Antibody Fv substitutions against a Proteinivorax anti-sigma factor antagonist

The target is the anti-sigma factor antagonist from Proteinivorax.

Target sequence (residues cited without a prefix): MNIKFIYENNCIIAVVDGELDHHTGGKVREKLKKEIEKDLASNLIIDCEKLKFMDSSGLGVILGRYKELSAKDCNLILSGLRPNIKKVINLSGVDKIIKCYPDLNSAKSAVKEEY

Starting Fv (heavy chain H: and light chain L:, each numbered sequentially): VH: EVQLQQSGPELVQPGASVKISCKTSGYRFTSYGTHWVKQSHGKSLEWIGGIKGRSGKISYKQSFKDKATLTVDKSSSTAYMELNSLTSEDSAVYYCATNNATYWGQGTLVTVSA VL: DILLTQSPAILSVSPGERVSFSCRASQSVLQLLHWFQQRINGSPRLLIEYGIYLASGIPSRFSGSGSGTDFTLTINSVESEDIADYYCQQLLSDPYTFGSGTKLEIK

Every structure and binding outcome here comes from computation, not from experiment.

1. Should we worry that H:Asn99Glu/L:Tyr53Trp might weaken binding? Prediction: no, it should improve on the starting design, and it becomes the incumbent. In CDR-L2, L:Tyr53 lies against Arg29 and Val61 and hydrogen-bonds to the Ser57 backbone. Tryptophan gives up that bond but extends over Gly25 and Gly26. In CDR-H3, H:Glu99 meets Ala71 as asparagine does. The broader ring may help, though neither substitution is tested alone.

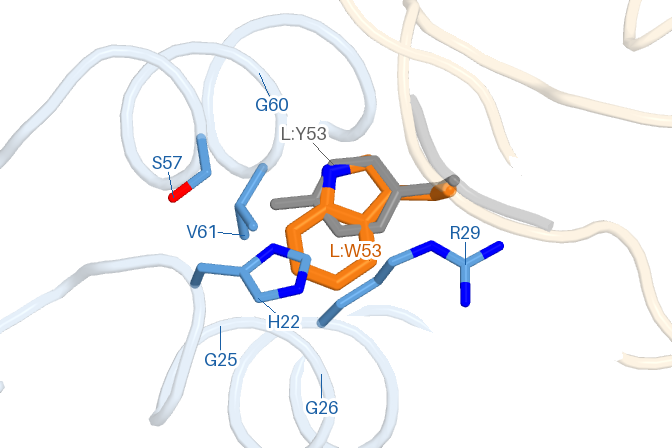
L:Tyr53Trp, with the old side chain in gray, the new in orange, and target residues including Gly25, Gly26, Arg29 and Val61 in blue. Here and below, any dashes link polar atoms that lie close in one sampled model; the text goes by what most predictions agree on, which may be fewer bonds.

2. Does H:Ser31Gly/H:Tyr32Leu/L:Trp53His compromise binding? Prediction: yes, severely, and the incumbent stays. In CDR-H1, glycine lacks the hydroxyl of H:Ser31, and the hydrogen bond to Asp39 disappears, while H:Leu32 loses tyrosine's faint contact with Ala71. The smaller L:His53 only skims the helical surface that tryptophan covers. Either chain could be responsible.

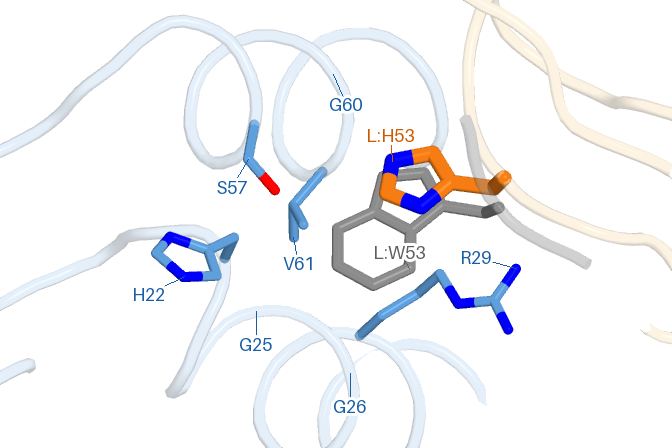
L:Trp53His beside target Gly25, Gly26, Arg29, Ser57 and Val61.

3. Does L:Leu30Phe/L:Tyr50His/L:Tyr96Asp bind more tightly or more loosely than the incumbent? Prediction: more loosely, so it is dropped. In CDR-L1, L:Phe30 reaches beyond Leu63 to Ser92, Gly93, Val94 and Ile97. However, L:His50 keeps Gly64 while losing Lys67, and L:Asp96 in CDR-L3 loses a marginal contact with the same lysine. Uncovering Lys67 may cost more than the phenylalanine adds.

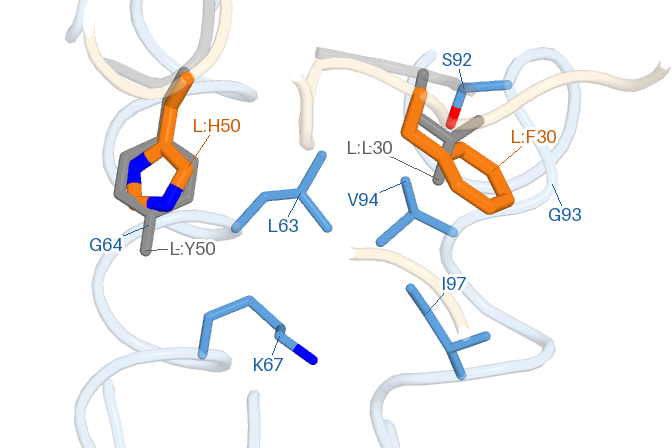
L:Leu30Phe/L:Tyr50His near target Leu63, Gly64, Lys67, Val94 and Ile97.

4. Is H:Ser31Gly/H:Tyr32Leu likely to harm binding? Prediction: yes, greatly, and the incumbent stands. This pair is damaging even without the histidine of round 2. H:Gly31 again lacks the bond to Asp39, and H:Arg54 again releases the Lys72 backbone, now bonding to Ser42. H:Leu32, like tyrosine, only grazes Ala71. Glycine may loosen the loop, but the pair's effects are not separated.

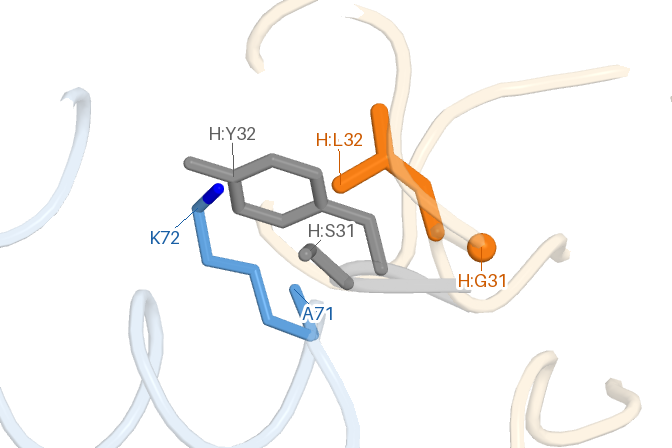
H:Ser31Gly/H:Tyr32Leu near target Ala71 and Lys72, with the old binder laid onto the new pose.

5. Should we worry that H:Tyr32Leu/L:Ile52Val/L:Trp53Asn might weaken binding? Prediction: no, it should enhance it greatly, and this becomes the incumbent. L:Val52 touches Ser56 as well as Ser57, and L:Asn53 trades tryptophan's broad coverage for a close fit against Ser57 and a hydrogen bond to its backbone. Compact side chains may suit this serine-bearing stretch of helix. H:Leu32 still only grazes Ala71, and its presence here casts suspicion on the glycine in round 4. Yet the bond from H:Ser31 to Asp39 vanishes here too, so its loss alone seems not to explain that round.

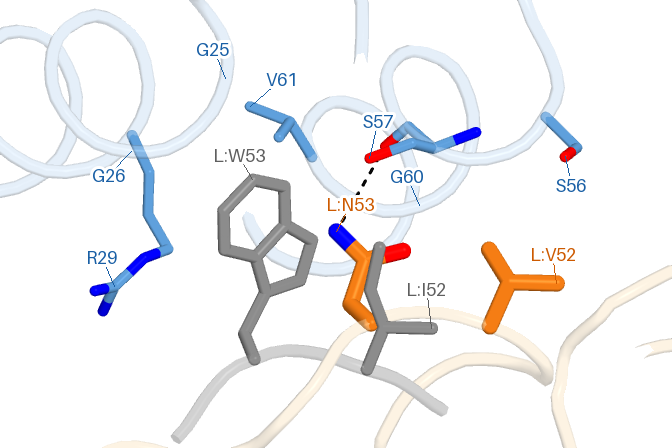
L:Ile52Val/L:Trp53Asn beside target Arg29, Ser56, Ser57 and Val61.

6. Does H:Thr30Tyr/H:Gly33Trp/L:Leu30Ser compromise binding? Prediction: yes, badly, and nothing carries forward. L:Ser30 exchanges leucine's contacts with Gly93 and Ile97 for a hydrogen bond to the Ser92 backbone. H:Tyr30 finds no lasting partner, H:Trp33 presses against Ala71, and H:Arg54 loses its salt bridge to Asp39. Lost nonpolar contact and added bulk in CDR-H1 are both plausible causes.

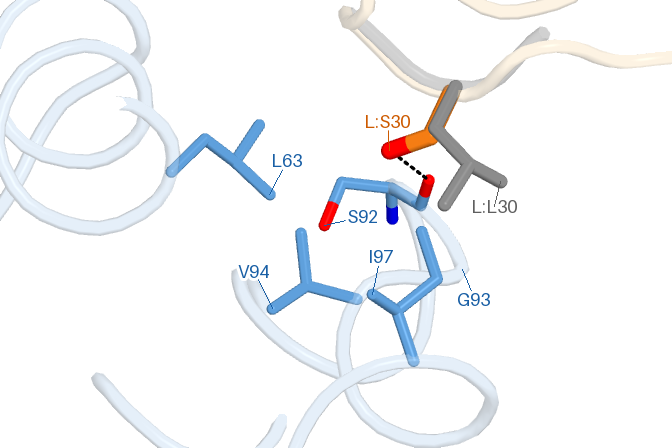
L:Leu30Ser near target Ser92, Gly93, Val94 and Ile97.

7. Is binding tighter or looser with H:Arg28Ser/H:Glu99Leu/L:Leu91Thr? Prediction: neither; it roughly matches the incumbent, which stays. H:Ser28 forfeits arginine's salt bridge to Asp39, and H:Leu99 scarcely reaches Ala71. L:Thr91 keeps the hydrogen bond to Lys67, which uses the binder's backbone. New links from H:Lys52 to Asp73 and from L:Tyr96 to Lys67 may offset the losses.

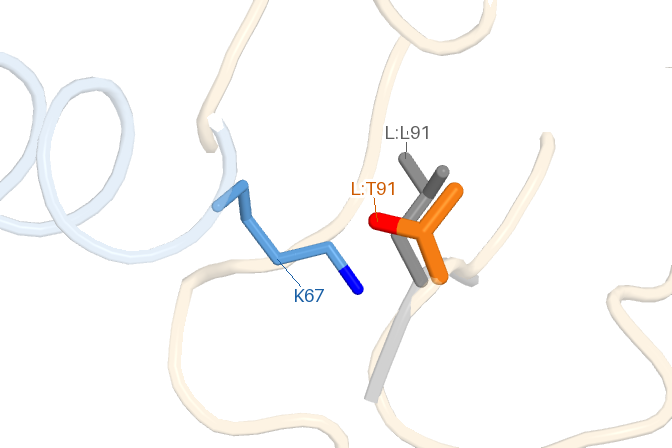
L:Leu91Thr beside target Lys67.

8. Is H:Glu99Thr/L:Leu32Phe/L:Leu91Asp likely to harm binding? Prediction: no, it is likely neutral, and the incumbent is kept. L:Phe32 adds Tyr66 and Ile97 to leucine's contacts with Leu63 and Lys67. L:Asp91 forms a salt bridge with Lys67, while H:Thr99 eases away from Ala71. The contacts do not explain why these additions bring no predicted gain.

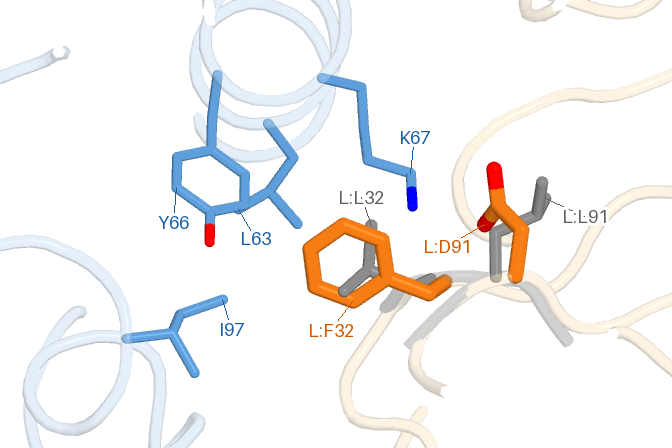
L:Leu32Phe/L:Leu91Asp with target Leu63, Tyr66, Lys67 and Ile97.

9. Should we worry that H:Gly33Glu/L:Leu30Ile/L:Leu32Phe might weaken binding? Prediction: no, it should strengthen it, and all three substitutions enter the incumbent. H:Glu33 rests against Ala71, which glycine hardly reaches. L:Ile30 shifts from Gly93 and Ile97 to Ser92 and Val94, while L:Phe32 again adds Tyr66 and Ile97. Elsewhere, H:Tyr27 bonds to Glu37 and H:Lys52 pairs with Asp73. A closer nonpolar fit may contribute, but no substitution can claim sole credit.

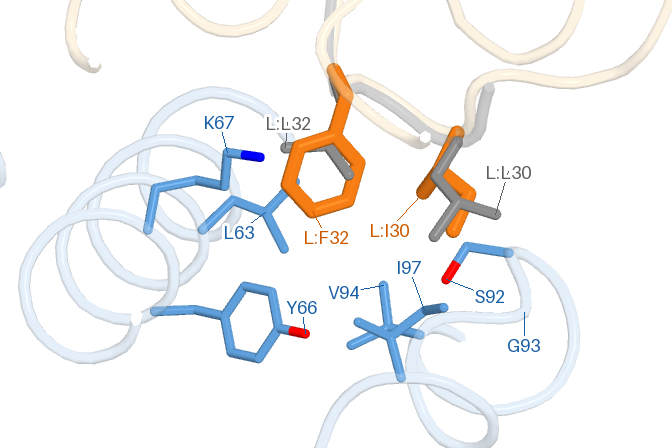
L:Leu30Ile/L:Leu32Phe with target Leu63, Tyr66, Ser92, Val94 and Ile97.

10. Does H:Arg54Gly/L:Ile30Ala/L:Asn53Gln compromise binding? Prediction: yes, severely, so the incumbent remains. In CDR-H2, glycine removes the salt bridge from H:Arg54 to Asp39, along with its contact with the similarly charged Lys72. L:Ala30 only brushes Ser92 and Val94. The longer L:Gln53 leaves Ser57 for Gly60 and a bond to the Val61 backbone. Charge pairing, nonpolar contact and hydrogen-bond geometry all change, and any could matter.

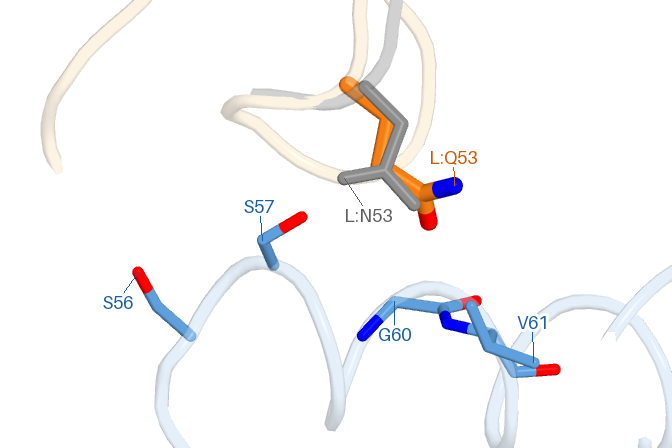
L:Asn53Gln beside target Ser56, Ser57, Gly60 and Val61.

11. Does L:Gln31Arg/L:Glu49Leu bind more tightly or more loosely than the incumbent? Prediction: more loosely, and it is set aside. L:Arg31 still touches Leu59 and bonds to Ser56, though no longer to its backbone. In the framework, uncharged L:Leu49 cannot replace glutamate's salt bridge to Arg29. That loss is a plausible cause, although L:Tyr96 also releases Lys67 and L:Val52 leaves Ser57.

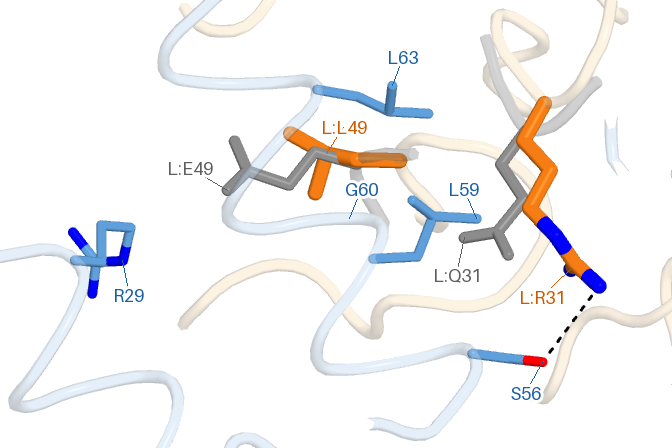
L:Gln31Arg/L:Glu49Leu near target Arg29, Ser56 and Leu59.

12. Is H:Glu99Leu/L:Tyr50Asn likely to harm binding? Prediction: no, it is likely neutral, leaving the incumbent in place. L:Tyr50 lies along Gly60, Leu63, Gly64 and Lys67. Asparagine keeps only Gly60 but hydrogen-bonds to its backbone, which glycine leaves accessible, perhaps making up for the ring. H:Leu99 leaves Ala71 and just brushes Lys67.

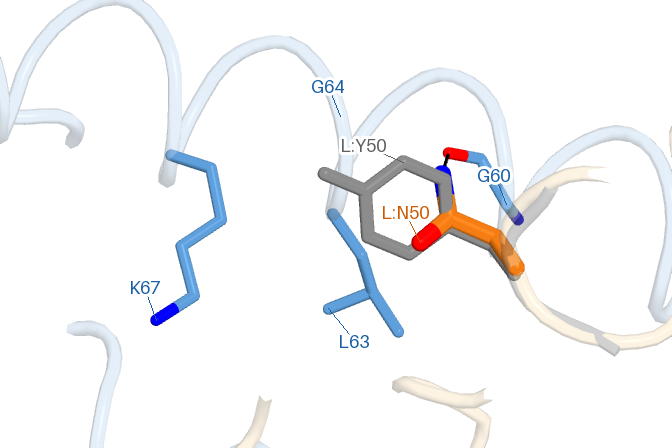
L:Tyr50Asn with target Gly60, Leu63, Gly64 and Lys67.

13. Should we worry that H:Leu32Val/L:Phe32Leu might weaken binding? Prediction: no, it seems to leave binding alone, and the incumbent stays. H:Val32 loses a faint contact with Ala71. L:Leu32 gives up Tyr66 and Ile97 but holds Leu63 and Lys67, while L:Ile30 picks up Ile97. Together with round 8, this suggests that the phenylalanine ring is optional.

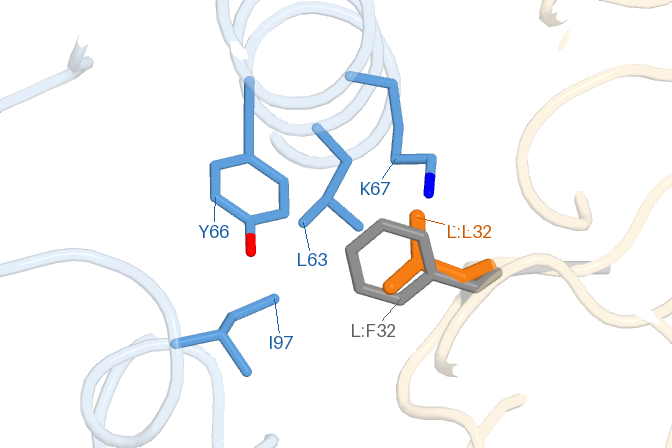
L:Phe32Leu beside target Leu63, Tyr66, Lys67 and Ile97.

14. Does H:Ser31Tyr/L:Ile30Trp compromise binding? Prediction: yes, and it is dropped. H:Tyr31 extends from Lys72 to Glu37 and Asp39. L:Trp30 bonds to the Ser92 backbone and covers Gly93 and Ile97, but leaves Val94. Meanwhile, the salt bridges from H:Arg28 to Asp39 and from L:Glu49 to Arg29 break. The large rings may gain local contact at the expense of the wider fit.

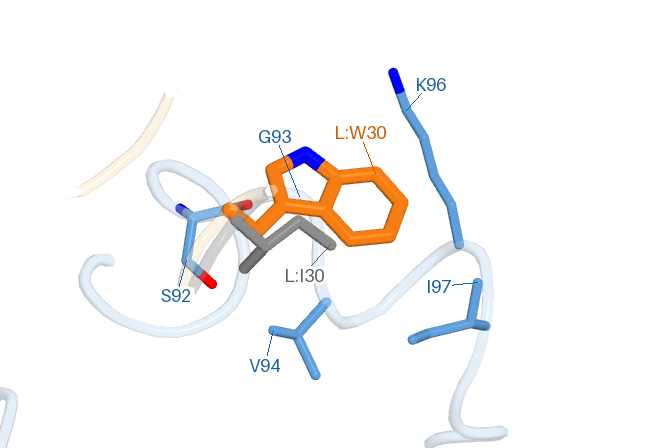
L:Ile30Trp near target Ser92, Gly93, Val94 and Ile97.

15. Is binding tighter or looser with H:Glu99Leu/H:Asn100Asp? Prediction: neither; it binds about as well as the incumbent, which is retained. H:Leu99 contacts Lys67 in place of Ala71, and neither H:Asn100 nor H:Asp100 engages the target consistently. As in rounds 7, 8 and 12, this part of CDR-H3 appears tolerant.

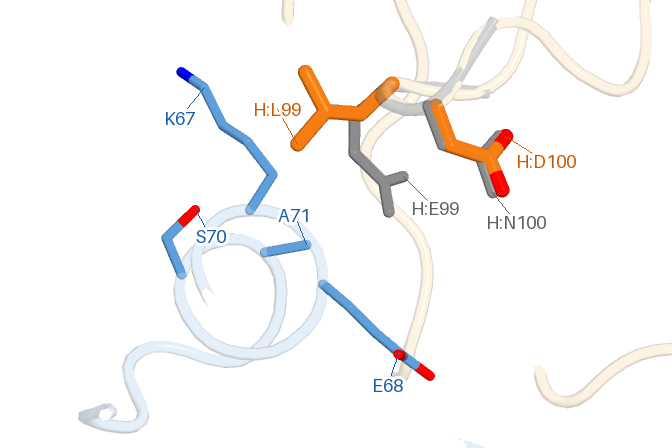
H:Glu99Leu/H:Asn100Asp near target Lys67, Glu68, Ser70 and Ala71.

The best design is the incumbent from round 9, carrying H:Tyr32Leu/H:Gly33Glu/H:Asn99Glu/L:Leu30Ile/L:Leu32Phe/L:Ile52Val/L:Tyr53Asn. It is predicted to bind far better than the start, and its interface is modelled with confidence.

Final sequence: VH: EVQLQQSGPELVQPGASVKISCKTSGYRFTSLETHWVKQSHGKSLEWIGGIKGRSGKISYKQSFKDKATLTVDKSSSTAYMELNSLTSEDSAVYYCATENATYWGQGTLVTVSA VL: DILLTQSPAILSVSPGERVSFSCRASQSVIQFLHWFQQRINGSPRLLIEYGVNLASGIPSRFSGSGSGTDFTLTINSVESEDIADYYCQQLLSDPYTFGSGTKLEIK

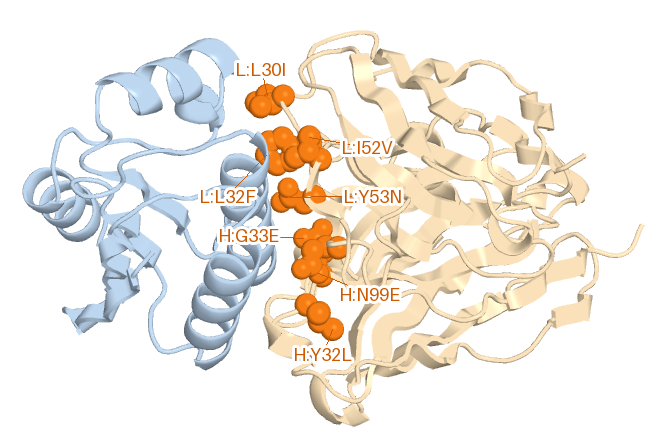
The final complex, with the target in pale blue, the binder in pale orange, and side chains that differ from the start as orange spheres.

What this target wants must be inferred from grouped substitutions. In the light chain, the predictions favor compact L:Val52 and hydrogen-bonding L:Asn53 at Ser57, L:Gln31 at Ser56, and acidic L:Glu49 opposite Arg29. They favor a medium aliphatic side chain such as L:Ile30 near Val94, with L:Leu32 or L:Phe32 covering Leu63 and Lys67. Either L:Tyr50 or L:Asn50 serves at Gly60.

In the heavy chain, the predictions favor keeping basic H:Arg54 near Asp39 and H:Lys52 near Asp73, with small H:Ser31 by Lys72 and H:Glu33 against Ala71. H:Glu99 and L:Leu91 accept varied replacements. The predictions disfavor combinations that swap H:Ser31 for glycine or tyrosine, put a tiny or aromatic side chain in place of L:Ile30, or strip the charge from L:Glu49 or H:Arg54.